The target was an HTH lysR-type domain-containing protein from Bacillota.

Target sequence: MLDFRAETFLAVCKYMNFTHAADALNLTQPAVSQHIKYLENRYHAPLFLRENKKLTLTPAGEILRSALETMRNDETTIEERMKESLSAKKVLTFGVTMTIGEYAIVPALSRFVKLHPDTDFHIRYGNTQTLLSALHEGTIDFAIVEGYFQKEMYETRVYRTEEYIAVASGNHHFTKSVHTLSDLTSERLLVREPGSGTRAVLAKTLALKNMSIRDFAHIIEVENIHTIVSLLRHDCGIAFLYKAAVEEEIRSGVLRQIPLSDFMVKHDFTFLWNKNSIFSKEYEEIF

Starting minibinder: MSEESKREITELARMVIRGEIDLAEMAEQLFDILYDRDDISVKAAVEVLRILKAMFQDQIKKAKGAKKKQFLNALDEVEEILYEFEQMLKNQ

Structure prediction before any mutation:
Amino acid sequence: MLDFRAETFLAVCKYMNFTHAADALNLTQPAVSQHIKYLENRYHAPLFLRENKKLTLTPAGEILRSALETMRNDETTIEERMKESLSAKKVLTFGVTMTIGEYAIVPALSRFVKLHPDTDFHIRYGNTQTLLSALHEGTIDFAIVEGYFQKEMYETRVYRTEEYIAVASGNHHFTKSVHTLSDLTSERLLVREPGSGTRAVLAKTLALKNMSIRDFAHIIEVENIHTIVSLLRHDCGIAFLYKAAVEEEIRSGVLRQIPLSDFMVKHDFTFLWNKNSIFSKEYEEIF
Amino acid sequence: MSEESKREITELARMVIRGEIDLAEMAEQLFDILYDRDDISVKAAVEVLRILKAMFQDQIKKAKGAKKKQFLNALDEVEEILYEFEQMLKNQ
Repeated sequence: MLDFRAETFLAVCKYMNFTHAADALNLTQPAVSQHIKYLENRYHAPLFLRENKKLTLTPAGEILRSALETMRNDETTIEERMKESLSAKKVLTFGVTMTIGEYAIVPALSRFVKLHPDTDFHIRYGNTQTLLSALHEGTIDFAIVEGYFQKEMYETRVYRTEEYIAVASGNHHFTKSVHTLSDLTSERLLVREPGSGTRAVLAKTLALKNMSIRDFAHIIEVENIHTIVSLLRHDCGIAFLYKAAVEEEIRSGVLRQIPLSDFMVKHDFTFLWNKNSIFSKEYEEIF
Repeated sequence: MSEESKREITELARMVIRGEIDLAEMAEQLFDILYDRDDISVKAAVEVLRILKAMFQDQIKKAKGAKKKQFLNALDEVEEILYEFEQMLKNQ
């Protein structure tokens, strides 16, 4: 499928160092150099530049890297499809973030599952950064995430736009009047881990108001959305979450939205896969 | 391309330090350069974000009162973004 010299190129991109790439591939540095020279001759363009001790990709090198990463992922999918042709079973592997997997995907997934009785589904949970890494490694076909990503690296579709809200226990007592974000800094903040899109949206929103997570007097950092919701029910602090995660609790009055005059945030849940994948049409049709 | 974007990002931090812009304006421009534009590689972003971290850490040692709080909040934002880009770099 892919030329073995393409793997050499990607290793050089990873390390930006010919000797380190050689070590990783169990090759000599001259062999690595020959592989790169072959590709440069084949594509009629330099792929790397060396400027004063620094190795960098050329514009052509960036194009090739992006294309080869997508082709590697697509090759993994092709191999899976070839195995499926032997068994008459299809396997679909994709990633969802904690918020999306628990609270946003089930109606659409339920419909899709019922329409495809011959398909096995492997659904991987992770935070946004973990899932983006899995996509680049080829261990998932696509992902649905919240937060931020380098847009030019992916094909994207807005899956859903959700309100991002401040939440407390329905019984929570504020010791002072709360009207703005700065009024909440004396509260204990329940927050996701670094790499979570839910955390990233909070961090950016606070920064745009000249604030940070550090401004909150007390922090509980939790790597699980269900635990944050449970701590909220027990009045252990406040959190900033997508409304989808707490919609039932707000309806029942167990939790409540904290009204804030300076916090009006909506953010997309984004369906994404590698840019220019040959499977793009198929992925588009799933949701 | 990456070297010009690195200088642009470094200048944003200097402008905050000089009091010419605030964290909100720096954060807006930093997100545009790092996530929305195609101007800087992941490796280059990590390098410049580490420089920004060091710049704000140094200013925090010298600052007092409202200036120190401002620089602490700027450091926090830089560290949030740096973590994300370090994960991208590690997981290549």

All structures and outcomes here were computed, and none was tested at the bench.

## Candidate 1: E84Q

Binder E84, in helix 4, rested against target Q129. Changing it to glutamine was predicted to destabilize the complex greatly, so the starting design remained the parent. No reliable pose emerged. Glutamine keeps the shape but removes the charge, suggesting that the charge mattered, although the Q129 contact did not explain why.

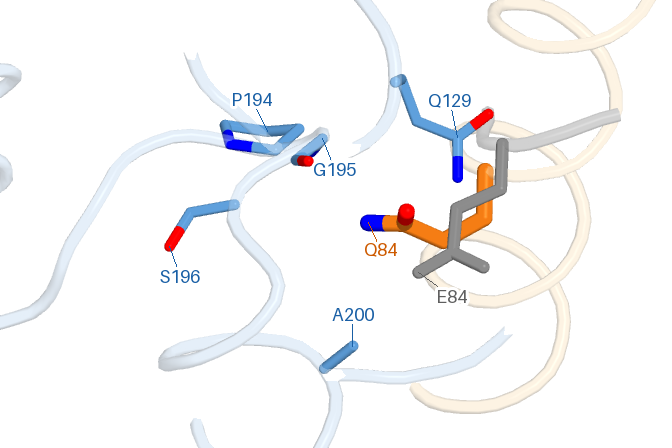
E84Q overlaid on the parent's pose, with the old side chain gray, the new one orange and target residues, including Q129, blue. These views use one predicted model apiece and draw its polar contacts as dashes; the discussion ignores those that don't recur across predictions.

## Candidate 2: Y83H

The ring of binder Y83, in helix 4, lay on target loop residues P194 and G195. Histidine was predicted to destabilize the complex and was dropped. It kept P194 but lost G195, probably because its smaller, more polar ring covered less of the loop.

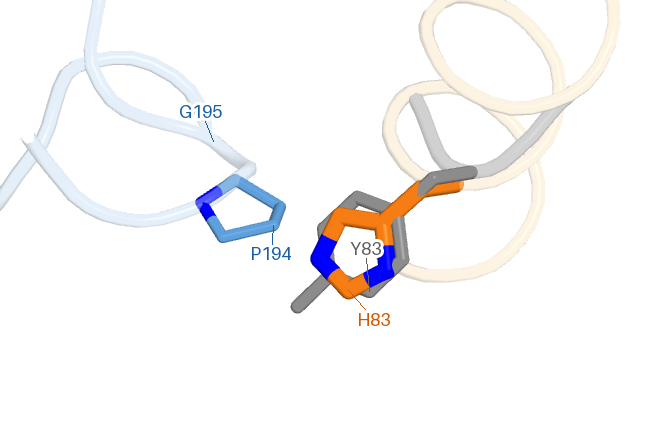
Y83H beside target P194 and G195.

## Candidate 3: K69H

Binder K69, in helix 4, only grazed target D215. With histidine there, the prediction was a much less stable complex with no dependable pose, and lysine stayed. So faint a contact hardly explained this, though a long, positive side chain may attract D215 in a way that mostly neutral histidine cannot.

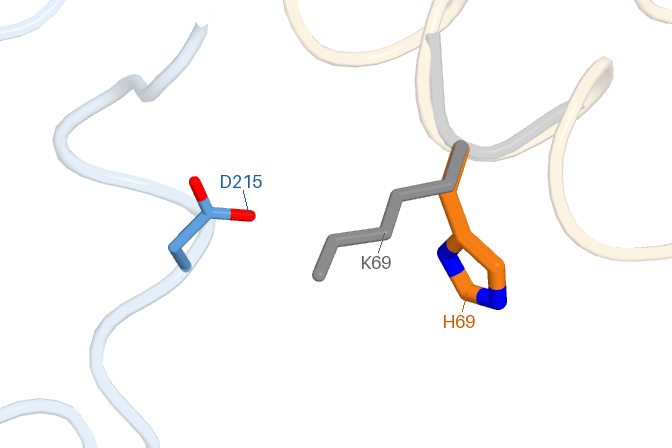
K69H overlaid on the parent's pose near target D215.

## Candidate 4: F31M

In helix 2, binder F31 packed against target Y148 and K204. Methionine was predicted to destabilize the complex severely and was not kept. The binder could not be placed with confidence. A flexible chain probably substituted poorly for a flat ring against the tyrosine and the lysine's hydrocarbon stem.

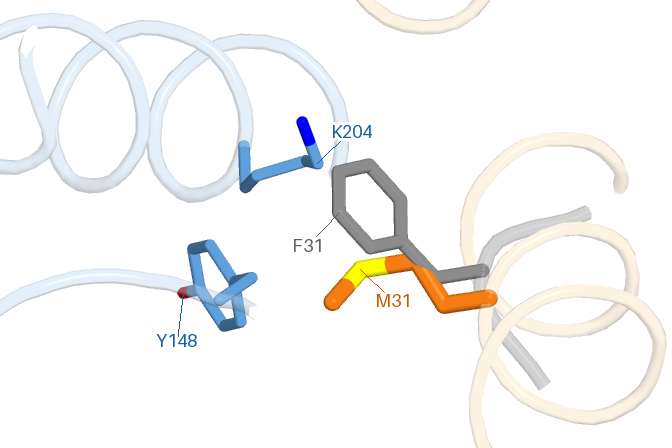
F31M with target Y148 and K204.

## Candidate 5: D76E

Binder D76, in helix 4, sat against target S212 and R214, hydrogen-bonding to the first and forming a salt bridge with the second. Lengthening it to glutamate was predicted to destabilize the complex, and the parent stood. E76 touched both residues but lost both polar interactions, while binder S41 gained a hydrogen bond to target E62. The extra methylene likely pushed the carboxylate out of position.

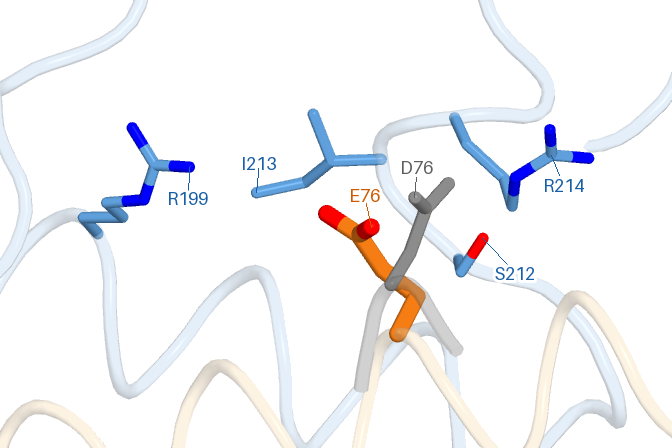
D76E among target R199, S212, I213 and R214.

## Candidate 6: D38N

Binder loop residue D38 touched target E152, putting two negative charges close together. Asparagine was predicted to destabilize the complex and was set aside. N38 still touched E152, binder E79 gained a salt bridge to target R214, and binder K6 no longer sat near the like-charged target K54. These seemingly helpful changes left the outcome unexplained.

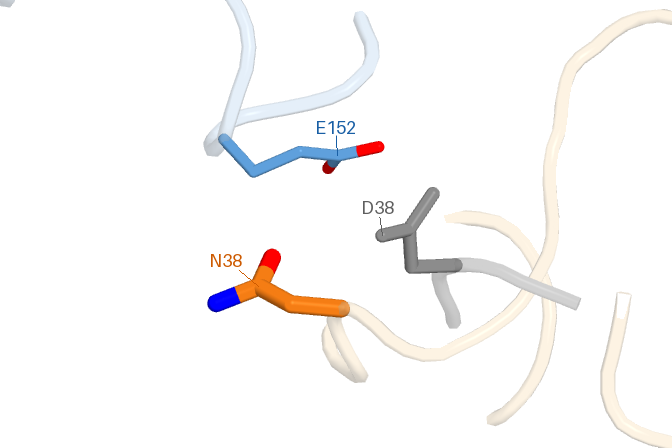
D38N next to target E152.

## Candidate 7: N73L

From helix 4, binder N73 hydrogen-bonded to target S212, D215 and the N210 backbone, and packed against M211 and S212. The leucine mutation was predicted to destabilize the complex, so asparagine stayed. L73 preserved the packing, but its nonpolar side chain could make none of those hydrogen bonds, which was the likely cost.

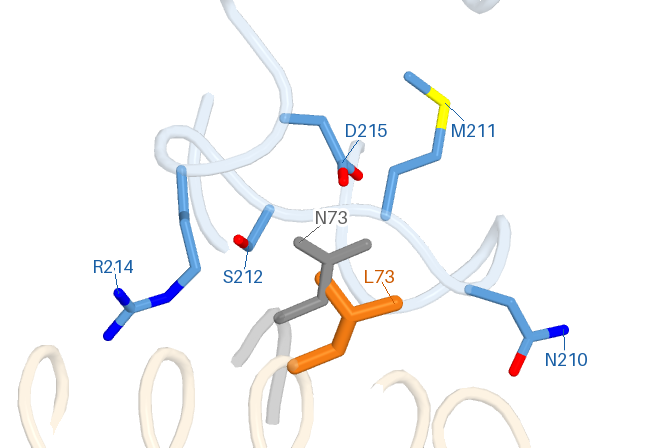
N73L facing target N210, M211, S212 and D215.

## Candidate 8: Y35F

Binder Y35, in helix 2, nestled against target Y148 and F149 and shared a backbone-to-backbone hydrogen bond with K151. Phenylalanine was predicted to destabilize the complex sharply and was discarded. No trustworthy pose resulted. Only the hydroxyl had been removed, implying a role for it that the parent's contacts did not reveal.

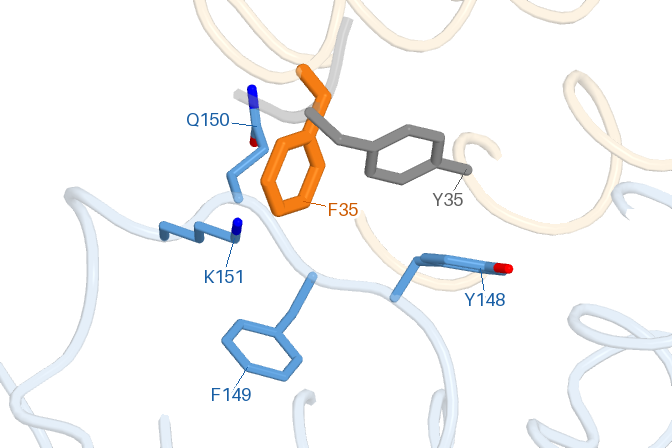
Y35F overlaid on the parent's pose by target Y148, F149, Q150 and K151.

## Candidate 9: F31L

Leucine replaced binder F31, whose ring met target Y148 and K204. A large destabilization was predicted, leaving the parent unchanged. The pose was uncertain. Leucine, like methionine, is hydrophobic, so the position seemed to need aromatic size or shape as well.

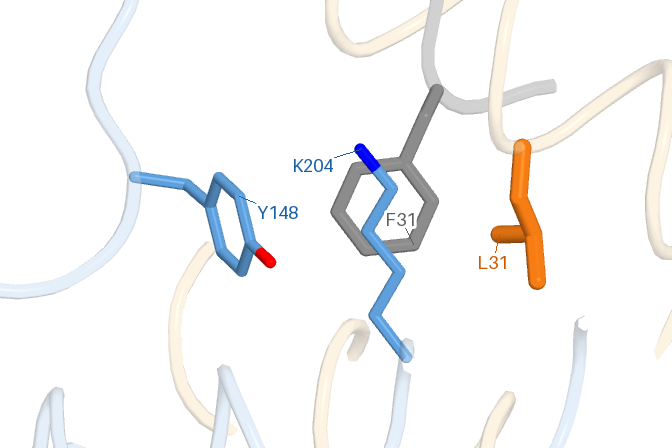
F31L overlaid on the parent's pose with target Y148 and K204.

## Candidate 10: Y35L

Binder Y35, which leaned on target Y148 and F149, became leucine. This was predicted to destabilize the complex strongly, and tyrosine was retained. New contacts could not be assigned reliably. Leucine lacks both the ring and the hydroxyl, and presumably fitted this aromatic loop poorly.

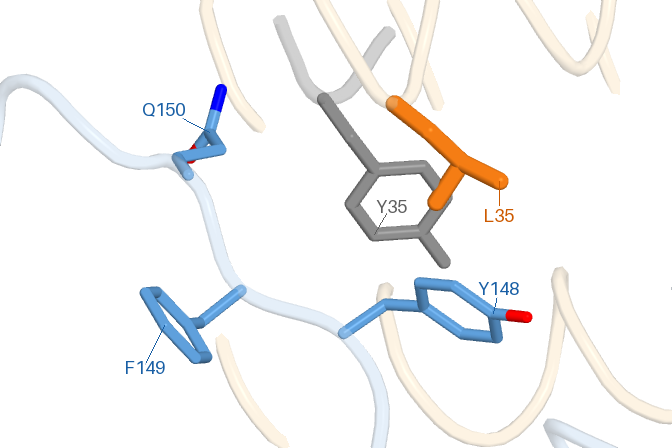
Y35L overlaid on the parent's pose beside target Y148, F149 and Q150.

## Candidate 11: E77D

In helix 4, binder E77 contacted target A207. Shortening it to aspartate was predicted to make the complex far less stable, and the parent was kept. No convincing pose was found. Aspartate may have offered the alanine less hydrocarbon while holding a charge close to it.

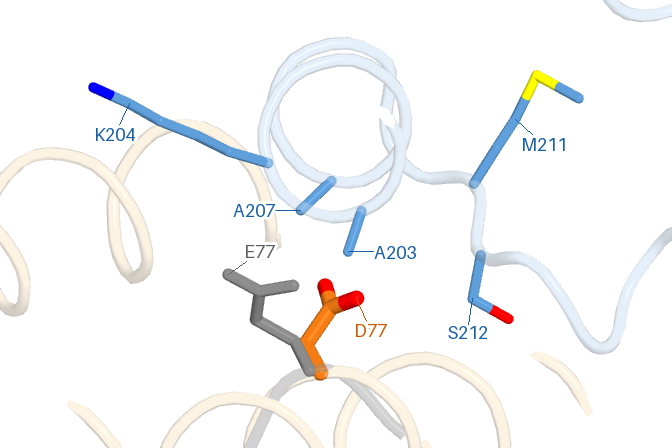
E77D overlaid on the parent's pose near target A203, K204 and A207.

## Candidate 12: E80D

Binder E80, in helix 4, formed a salt bridge with target R199 and lay against A203. Aspartate was predicted to destabilize the complex greatly and went no further. The binder's placement was unresolved, but the shorter acid plausibly fell short of the arginine.

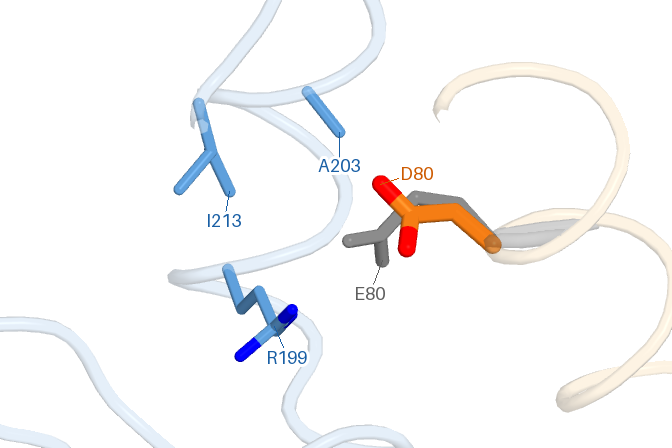
E80D overlaid on the parent's pose with target R199, A203 and I213.

## Candidate 13: N73I

Isoleucine replaced binder N73, the hydrogen-bond partner of target N210, S212 and D215. It was predicted to destabilize the complex and was rejected. I73 packed only against target M211, and binder L23 lost its contact with target A207. As with leucine, the missing hydrogen bonds were the probable cause.

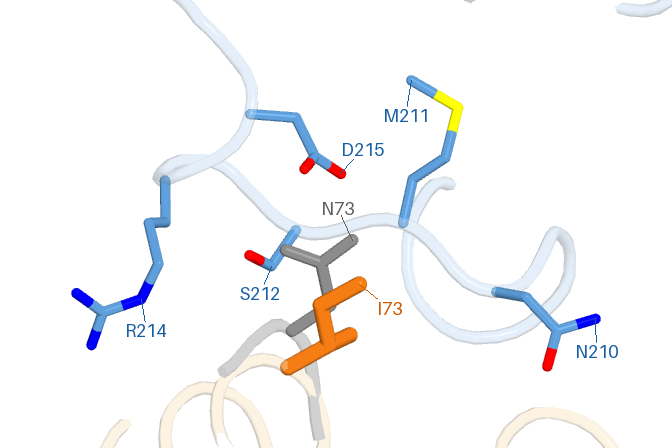
N73I alongside target N210, M211, S212 and D215.

## Candidate 14: Y35H

Histidine took the place of binder Y35 against target Y148 and F149. The predicted result was a severely destabilized complex without a credible pose, so the parent carried on. Taken with phenylalanine and leucine, this suggested that the site needed tyrosine's full length, hydroxyl included.

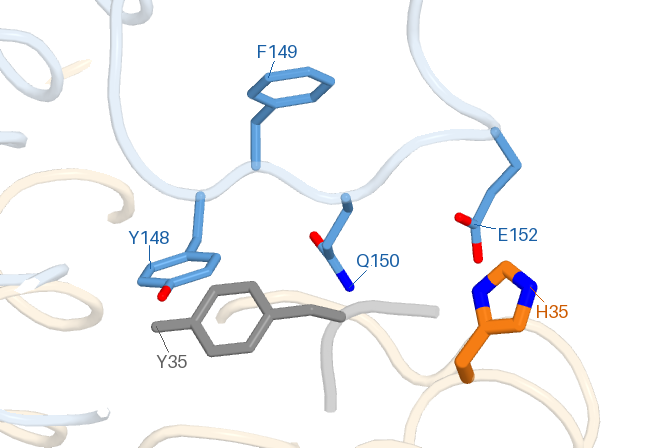
Y35H overlaid on the parent's pose near target Y148, F149, Q150 and E152.

## Candidate 15: D38A

Binder D38, the loop acid beside the like-charged target E152, became alanine. The mutation was predicted to stabilize the complex greatly, and this candidate became the parent. A38 packed against both Q150 and E152 of the target. Relief of repulsion may have helped, but asparagine had also removed the charge and fared worse, so alanine's small, nonpolar side chain probably mattered too.

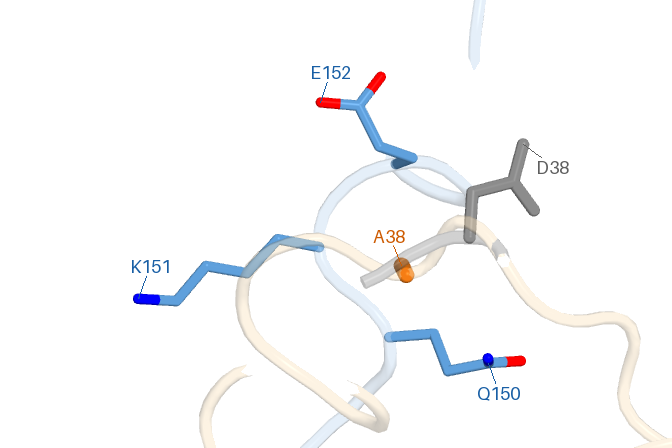
D38A with target Q150, K151 and E152.

## Candidate 16: E77L

In the D38A parent, binder E77 lay against target A207. Leucine there was predicted to stabilize the complex, making D38A/E77L the parent. L77 kept the A207 contact, while binder M88 lost its packing against target M153. A hydrophobic side chain likely suited the alanine's methyl group better than glutamate or aspartate did.

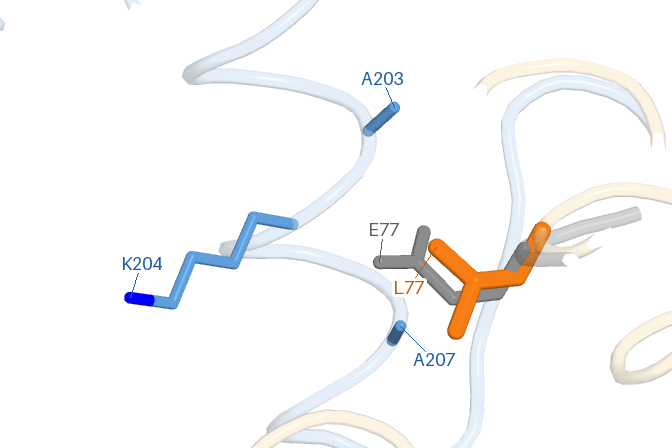
E77L beside target A203, K204 and A207.

## Candidate 17: Q92S

The binder's C-terminal Q92 touched target H136 in this parent and made a backbone hydrogen bond to target K14. Serine was predicted to leave stability essentially unchanged and was not carried forward. S92 merely brushed both residues, suggesting that these terminal contacts contributed little.

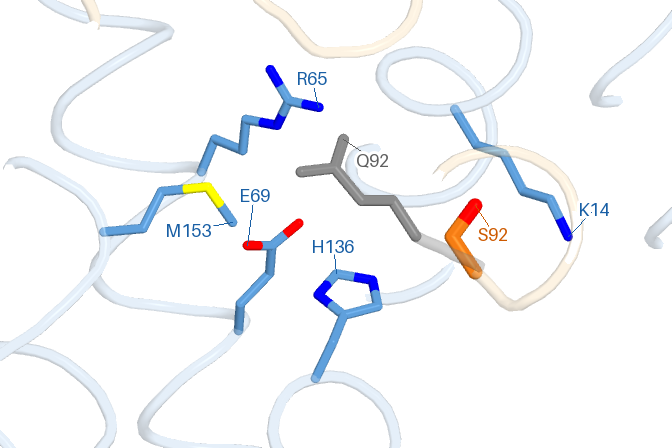
Q92S with nearby target residues, including K14 and H136.

## The best design

The best design was D38A/E77L, predicted to form a far more stable complex than the starting minibinder.

Final sequence: MSEESKREITELARMVIRGEIDLAEMAEQLFDILYDRADISVKAAVEVLRILKAMFQDQIKKAKGAKKKQFLNALDLVEEILYEFEQMLKNQ

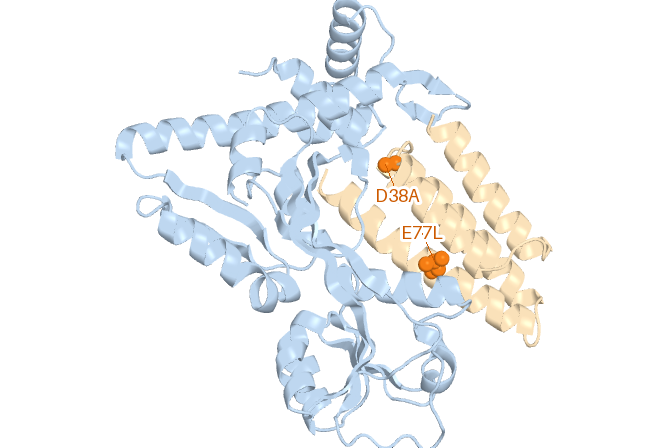
The whole final complex, with the target pale blue, the binder pale orange and the D38A/E77L side chains as orange spheres.

## What the target wanted from a binder

In binder helix 2, the predictions favored specific aromatics: F31 against target Y148 and K204, and Y35 against target Y148 and F149. In the following loop, they preferred a small, nonpolar alanine at position 38, beside target Q150 and E152, over aspartate or asparagine.

Along binder helix 4, they favored polar side chains of matching reach: N73 for hydrogen bonds to target N210, S212 and D215, the short acid D76 for target S212 and R214, and the longer E80 for target R199. Leucine suited binder position 77 over target A207, and tyrosine suited position 83 over target P194 and G195. The charged binder residues K69 and E84 also appeared worth keeping, with K69 forming a salt bridge to target D215 in the final model. Binder position 92 tolerated serine.

The predictions argued against trimming or replacing the interface aromatics, swapping a hydrogen-bonding side chain for a hydrophobic one, and treating aspartate and glutamate as interchangeable.